# Editing a minibinder against a bacterial YCII-related domain-containing protein

Target, a bacterial YCII-related domain-containing protein (possibly one domain of it): MKYMLLINSPATPQDEPDPEAASFEEWVTYDKSVRESGVHVSGHSLADLTTATVVRVNASGERAVTDGPFAETREVLGGYYVIDVPDLDVALDWAARCPGARGRGSVVVRPIADFD

Starting minibinder: SLESVSPYTYIMALNAHFMQNYGAKGAEESLDEFYDTIMEYVKKREYTEKEKKLIEAMKKSYEKMKKYIRAR

In silico complex, binder last:
Amino acid sequence: MKYMLLINSPATPQDEPDPEAASFEEWVTYDKSVRESGVHVSGHSLADLTTATVVRVNASGERAVTDGPFAETREVLGGYYVIDVPDLDVALDWAARCPGARGRGSVVVRPIADFD
Amino acid sequence: SLESVSPYTYIMALNAHFMQNYGAKGAEESLDEFYDTIMEYVKKREYTEKEKKLIEAMKKSYEKMKKYIRAR
Repeated sequence: MKYMLLINSPATPQDEPDPEAASFEEWVTYDKSVRESGVHVSGHSLADLTTATVVRVNASGERAVTDGPFAETREVLGGYYVIDVPDLDVALDWAARCPGARGRGSVVVRPIADFD
Repeated sequence: SLESVSPYTYIMALNAHFMQNYGAKGAEESLDEFYDTIMEYVKKREYTEKEKKLIEAMKKSYEKMKKYIRAR
């Protein structure tokens, strides 16, 4: 079963450093383990948040386009993995190992709809 | 294998670090140190032309992140 691991960061600045933020070496180790385990389907990092654009369309069909590194939500998507694993428990194990789940970050786990 | 580490991983890690820390005192110095660590990994192998473009995109993102921190 395929799951998307959505790697999020806080949308608003924090006054203190994140003491639990992962090291770069932890990111390298995680990526290697996902790929070598055989569960990896795909994964991408999004470009930096200064490249984000928000489009809204009102009831009259008028388009509003705003620049913004930040959504109106508390979290901003930074990247994702798609993994193929037996069940949700295995997917949650992979999400918990993800450095993006550390500190103020989070990983949202969602099954990919498959109607085959 | 270690040569399978994608430049997407470099970008993802940099973005996560920036977003988790950019409001804090010393955020620019912390970002600089994290970026320097990434660049030590970048030096360890050769890259395809596509991968080199991703690394250049990462360098541009780093400069924008520094400007964003300074503007706060």

Every structure and binding effect described here was predicted by computation, not measured.

## Gln20Ala

Binder Gln20, in helix 1, lay against target Asp18 and hydrogen-bonded to the backbone of target Arg102. Judging by the prediction, Gln20Ala probably made no difference to binding. Alanine gave up those contacts but kept a hydrogen bond from its backbone to target Arg104, while binder Asn21 gained contact with target Pro17. The glutamine side chain apparently contributed little. The starting design remained the reference, the best design so far and the basis for each new mutant.

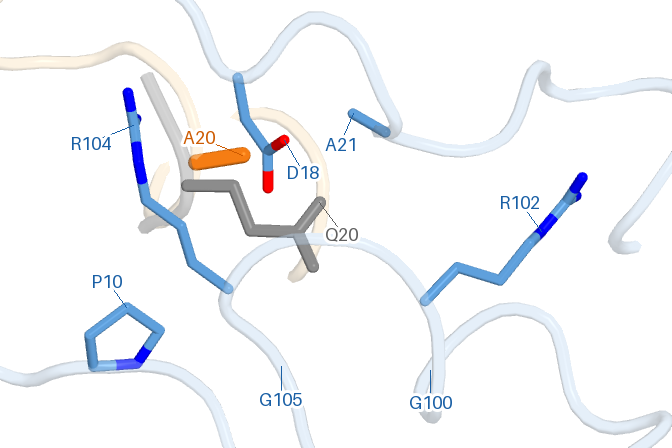
Gln20Ala near target Asp18, Arg102 and Arg104, with the old side chain gray, the new one orange and target residues blue. Dashes in these pictures mark polar contacts in a single prediction; the text goes by what most predictions agree on, which may be fewer bonds.

## Ser6Val/Gln20Ile

Binder Ser6, in the loop before helix 1, only grazed target Asp31 and Arg35, while Gln20 met target Asp18, Arg102 and Arg104. Ser6Val/Gln20Ile was expected to weaken binding and was dropped. The mutant could not be placed reliably on the target. Its β-branched side chains may have suited the ends of the helix poorly, but neither edit was tested alone.

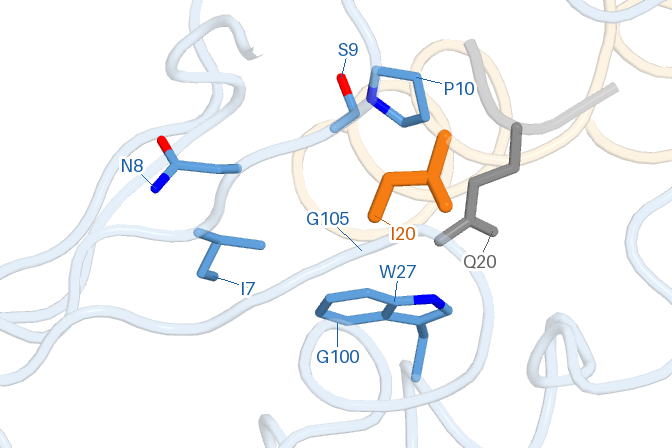
Gln20Ile near target Ser9, Pro10 and Trp27.

## Thr9Asn/Tyr41Met

In binder helix 1, Thr9 touched target Trp27 and hydrogen-bonded to target Asp31; in helix 2, Tyr41 rested on target Phe24 and Val28. For the Thr9Asn/Tyr41Met mutant, predicted binding deteriorated sharply, and the reference stood. No dependable complex emerged. Losing the aromatic ring could have mattered, as could asparagine's low helix propensity.

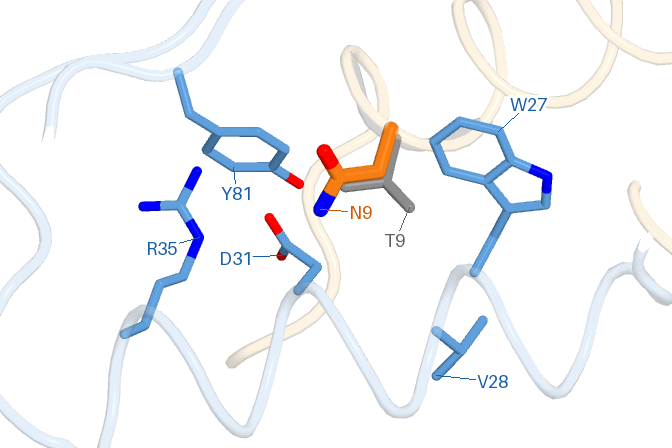
Thr9Asn, overlaid on the reference pose, near target Trp27, Val28 and Asp31.

## Ile38Val

Ile38, in binder helix 2, leaned against target Phe24. In the model, Ile38Val probably had no effect on binding, and it was not kept. Valine still reached the ring, which suggested that a slightly smaller hydrophobic side chain sufficed.

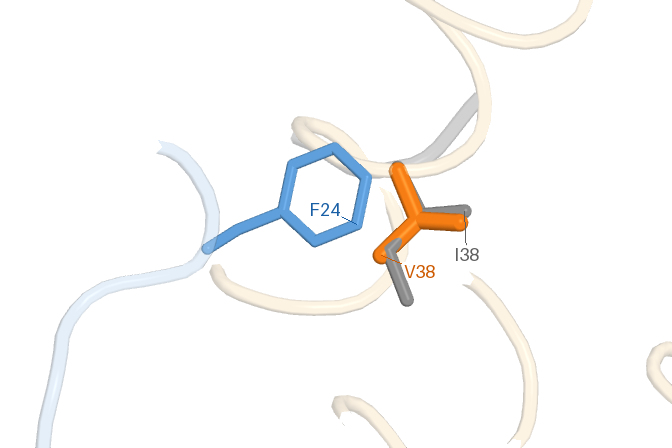
Ile38Val beside target Phe24.

## Gln20Leu/Arg72Phe

Binder Gln20 contacted target Asp18, Arg102 and Arg104, and the binder's terminal Arg72 touched target Pro13. Gln20Leu/Arg72Phe was expected to leave binding as it was. Leucine settled against target Pro10, Ala21 and Arg104, and phenylalanine stayed on Pro13. Nonpolar packing may simply have replaced polar contacts of similar worth. Neither edit was carried forward.

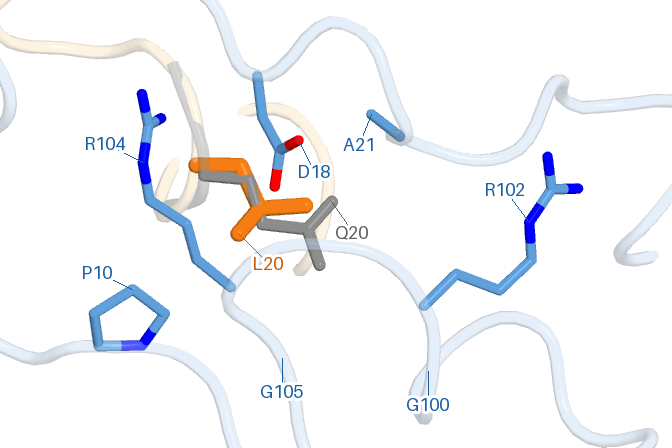
Gln20Leu among target Pro10, Asp18, Ala21 and Arg104.

## Tyr22Arg

Tyr22, in the loop after binder helix 1, hydrogen-bonded to the backbone of target Ala11 and lay along target Thr12 and Pro13. For the Tyr22Arg mutant, predicted binding improved, and it became the reference. Arginine preserved the Ala11 bond and the Pro13 contact but left Thr12, while binder Met19 gained contact with target Val76. A positive charge may have suited this acidic target loop, although no salt bridge appeared to support that reading.

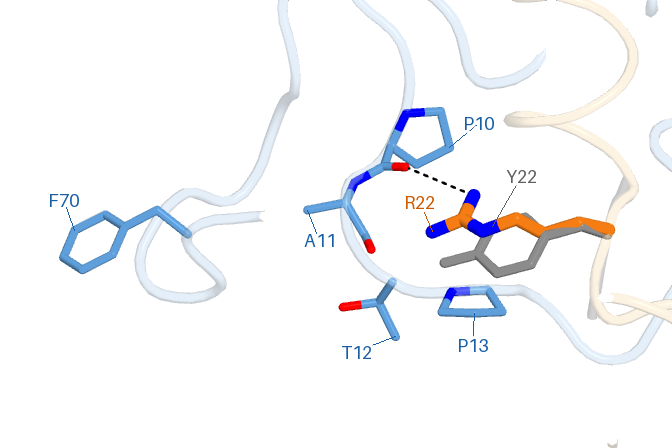
Tyr22Arg beside target Ala11, Thr12 and Pro13.

## Tyr8His/Gln20Arg

Early in binder helix 1, Tyr8 sat against target His44 and Ser45. Binder Gln20, in the new reference, made only its backbone hydrogen bond to target Arg104. By the computation, Tyr8His/Gln20Arg probably improved binding, and both edits were kept.

His8 stayed against His44 and hydrogen-bonded to both the backbone and side chain of Ser45. Arg20 touched target Pro10 and hydrogen-bonded to the backbone of target Gly100 and Arg102. Elsewhere, binder Val5 met target Asp31, and binder Ser1 lost a bond to target Glu36. Binder Met12 exchanged target Ile7 for Tyr81 and lost its backbone bond to Ser45. Both new side chains plausibly helped by pairing with exposed target backbone, but their shares could not be separated.

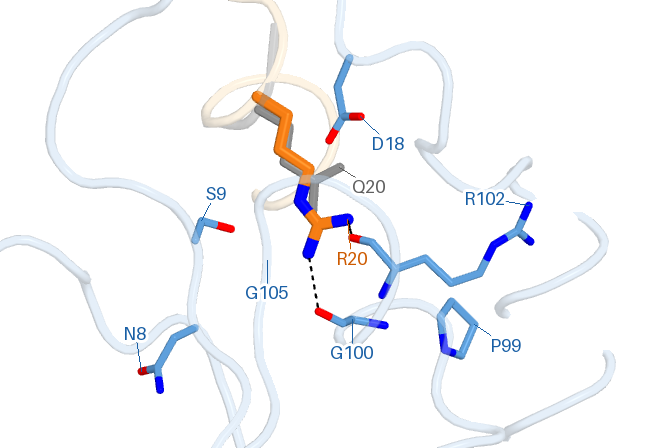
Gln20Arg near target Asp18, Gly100 and Arg102.

## Ala16Ser

Ala16, in binder helix 1, faced target Trp27. Ala16Ser was expected to improve binding and entered the reference. Serine kept the Trp27 contact without forming a hydrogen bond to the target. Nearby, binder Arg20 gained a salt bridge to target Asp18, and binder Asn21 reached target Pro17. The benefit may therefore have been indirect, arising from a small shift in how the helix sat.

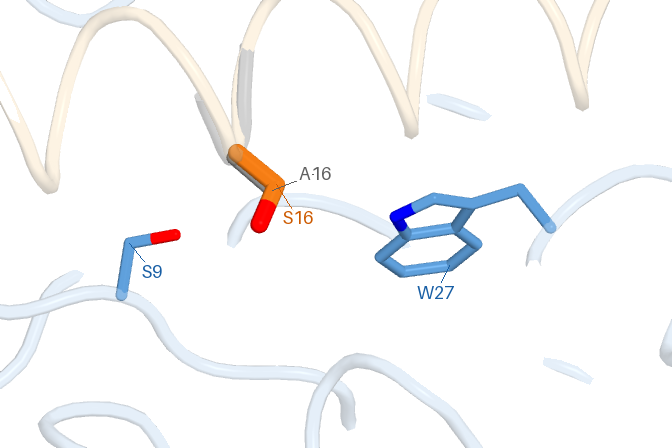
Ala16Ser near target Ser9 and Trp27.

## Met19Tyr/Tyr41Gln

Met19, in binder helix 1, nestled among target Ser9, Leu49 and Val76, while binder Tyr41 covered target Phe24 and Val28. For the Met19Tyr/Tyr41Gln mutant, modelled binding deteriorated, and the pair was discarded. Tyr19 hydrogen-bonded to target Asp48 but left Leu49, and Gln41 no longer reached Val28. Hydrogen bonds from binder Ser6 to target Asp31 and from binder Ser61 to Asp48 also disappeared. Each edit gave up hydrophobic contact, so either could have been responsible.

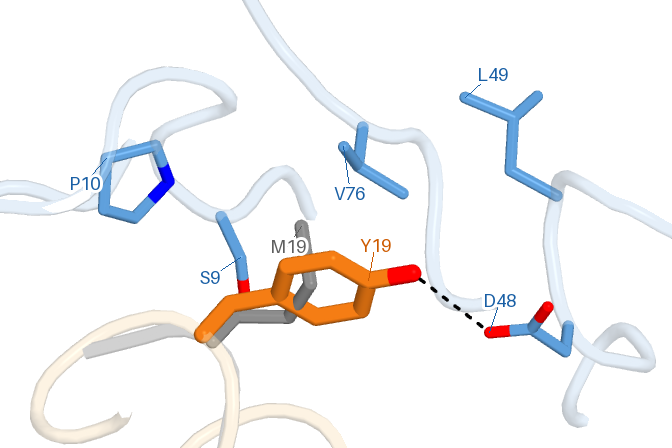
Met19Tyr among target Ser9, Asp48, Leu49 and Val76.

## Thr9Ala/Asn21Phe

Binder Thr9 touched target Trp27 and hydrogen-bonded to target Asp31. At the far end of helix 1, binder Asn21 touched target Pro17 and hydrogen-bonded to the backbone of target Asp18. According to the prediction, Thr9Ala/Asn21Phe probably improved binding, and this mutant became the reference.

Ala9 retained only its packing against Asp31, while Phe21 spread over target Pro17 and Ala21. The old side chains' hydrogen bonds were gone, as were those from the backbone of binder Arg20 to target Arg104 and from binder Ser61 to target Asp48. Added nonpolar contact, alanine's preference for helices, or both may have outweighed bonds that had to compete with water.

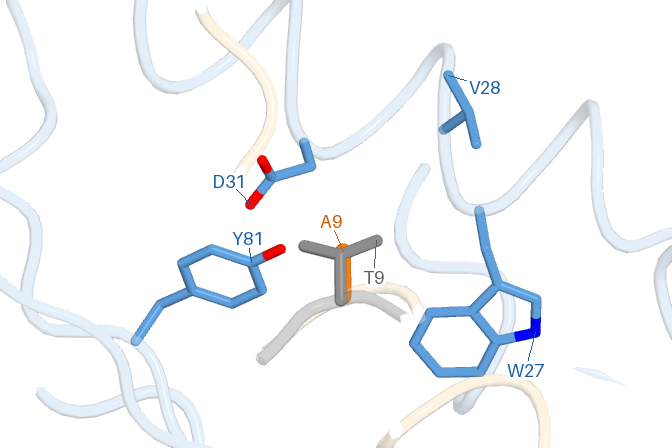
Thr9Ala near target Trp27 and Asp31.

## Glu40Lys/Ala57Phe

Neither Glu40, in binder helix 2, nor Ala57, in helix 3, touched the target consistently. Glu40Lys/Ala57Phe was expected to leave binding unchanged and was not adopted. Lys40 found no partner, Phe57 reached target Ala47, and binder Asn15 gained a hydrogen bond to the backbone of target Leu46. The edited positions seemed too peripheral to matter much.

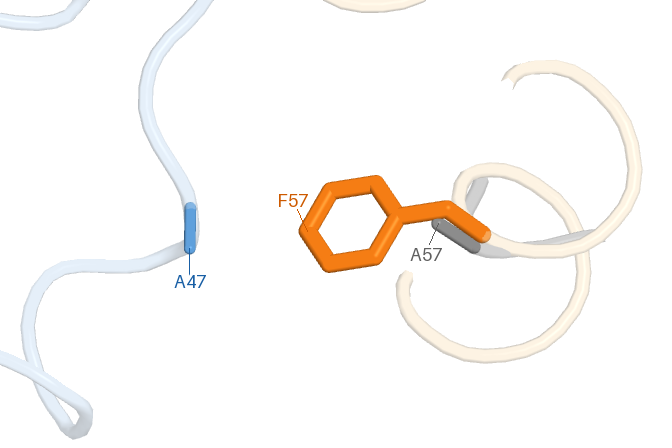
Ala57Phe beside target Ala47.

## Met12Asp

Met12, in the middle of binder helix 1, fitted among target Trp27, Ser45, Gly79 and Tyr81. For the Met12Asp mutant, computed binding deteriorated, so methionine stayed. Aspartate kept Trp27 and hydrogen-bonded to Ser45 but fell short of Gly79 and Tyr81. Binder His8 and Ser61 gained hydrogen bonds to target Ser45 and Asp48, respectively, whereas binder Ser4 lost its bond to target Arg35 and binder Lys64 its salt bridge to Asp48. The likely cost was placing a short, charged group in a largely nonpolar pocket.

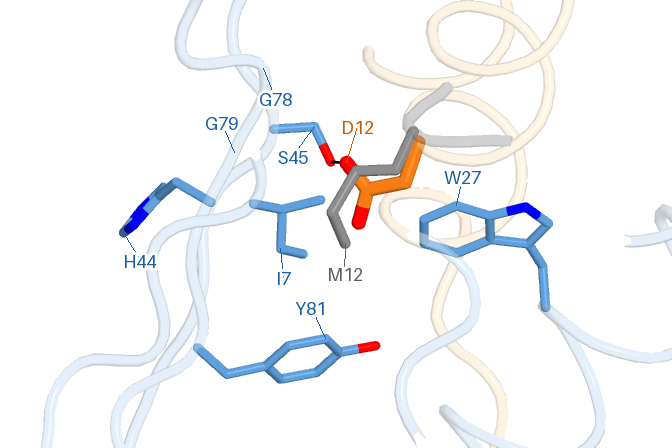
Met12Asp among target Trp27, Ser45, Gly79 and Tyr81.

## Ala24Gln/Ile38Lys

Ala24, in the loop after binder helix 1, paired backbone to backbone with target Gln14 and touched target Glu16 and Pro17. Binder Ile38 rested on target Phe24. Ala24Gln/Ile38Lys probably impaired binding severely, by the prediction, and was set aside. The modelled complex was too uncertain to supply contacts. Lysine may have brought charge into the hydrophobic cluster around Phe24, or glutamine may have crowded the paired loops.

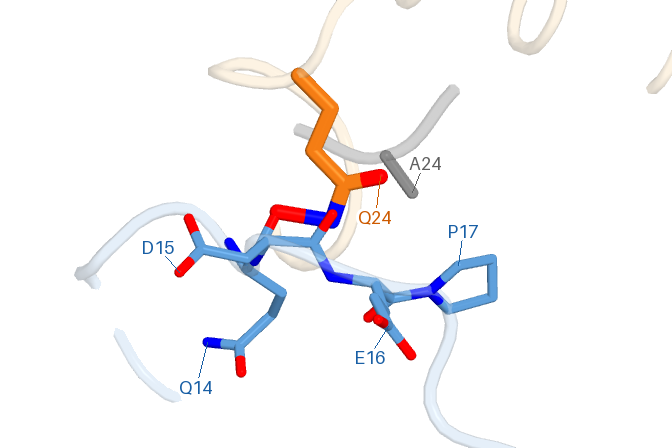
Ala24Gln beside target Gln14, Glu16 and Pro17.

## Ala71Ser

Ala71, at the end of binder helix 3, had no lasting contact with the target. Ala71Ser was expected to leave binding as it was, and the reference did not change. Serine likewise stayed clear of the interface, which presumably explained the indifference.

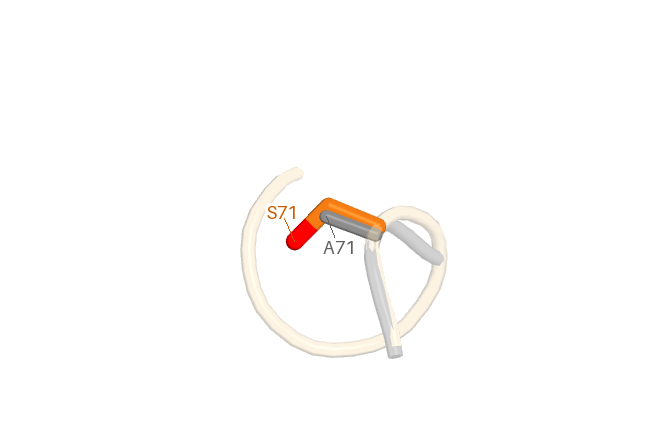
Ala71Ser, with no target residue close enough to be drawn.

## Ala57Phe

Binder Ala57, which lacked a steady partner on the target, was next edited alone. For the Ala57Phe mutant, predicted binding persisted essentially unchanged, and alanine was retained. The ring again touched target Ala47. Contact with so small a side chain at the rim probably buried too little surface to count.

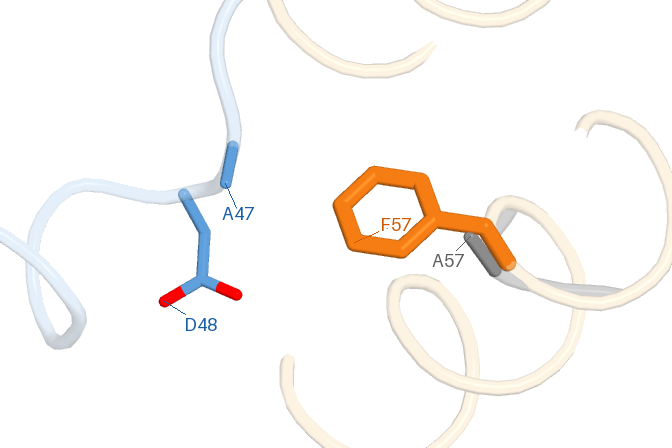
Ala57Phe near target Ala47 and Asp48.

## Ser16Arg/Tyr41Arg

Binder Ser16 lay against target Trp27, and binder Tyr41 against target Phe24 and Val28. In the computation, Ser16Arg/Tyr41Arg probably impaired binding greatly, and neither edit was kept. No trustworthy bound arrangement was found. Arginine may have been too large for a site that accepted alanine and serine, or too polar to replace tyrosine on a hydrophobic patch.

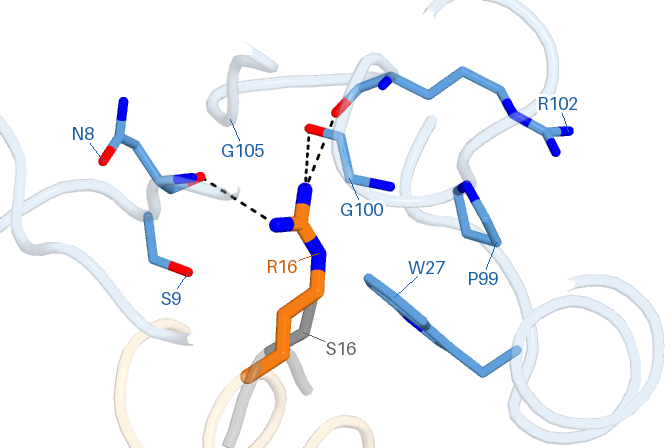
Ser16Arg near target Ser9, Trp27 and Gly100.

## Met19Glu

Binder Met19 contacted target Ser9, Leu49 and Val76. Met19Glu was expected to weaken binding and was not carried forward. Glutamate kept Ser9 and Leu49 but lost Val76. Binder Lys64 lost its salt bridge to target Asp48, although binder Ser61 and Asn15 gained hydrogen bonds to Asp48 and the backbone of target Leu46, respectively. Because glutamate is close to methionine in length, the likelier penalty was stripping water from a carboxylate beside aliphatic side chains.

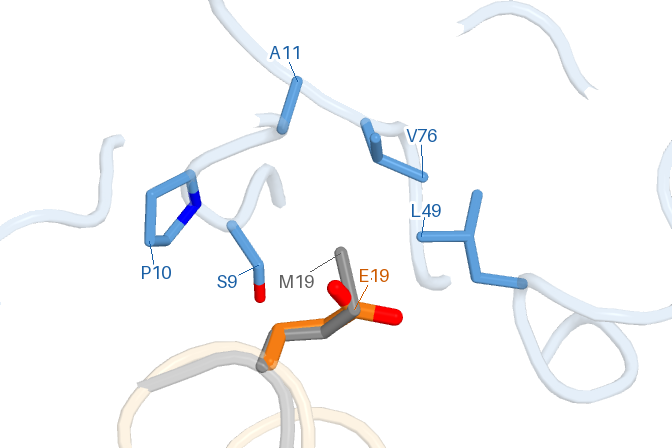
Met19Glu among target Ser9, Leu49 and Val76.

## The resulting design

The best design carried Tyr8His/Thr9Ala/Ala16Ser/Gln20Arg/Asn21Phe/Tyr22Arg. It was predicted to bind far better than the starting design, and its interface was modelled with confidence.

Final sequence: SLESVSPHAYIMALNSHFMRFRGAKGAEESLDEFYDTIMEYVKKREYTEKEKKLIEAMKKSYEKMKKYIRAR

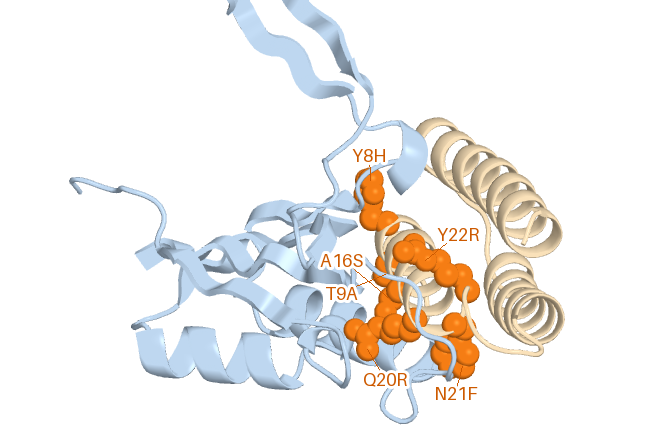
The whole final complex, with the target pale blue, the binder pale orange and side chains that differ from the start as orange spheres.

## What this target wants from a binder

The predictions favored a nonpolar center carried by binder helix 1. Met12 filled the pocket by target Trp27 and Tyr81, and Met19 met target Leu49 and Val76. Small binder residues, Ala13 and Ser16, lay against Trp27, with serine preferred to alanine at position 16. Binder Tyr10, Phe34, Thr37, Ile38 and Tyr41 surrounded target Phe24, and valine served about equally at position 38.

Around this center, the predictions favored side chains able to hydrogen-bond to target backbone: binder His8 to Ser45, Arg20 to Gly100 and Arg102, and Arg22 to Ala11. Arg20 also paired with target Asp18. Alanine at binder position 9 and phenylalanine at 21 were favored jointly, as were His8 and Arg20; only Ser16 and Arg22 showed their predicted benefit in isolation.

The predictions argued against acidic residues at binder positions 12 and 19. Every mutant that replaced Tyr41 also fared worse, as did those carrying Arg16, Ala24Gln/Ile38Lys or Ser6Val/Gln20Ile, although paired edits left the individual causes uncertain. The edits tried at binder positions 40, 57, 71 and 72 offered no predicted gain.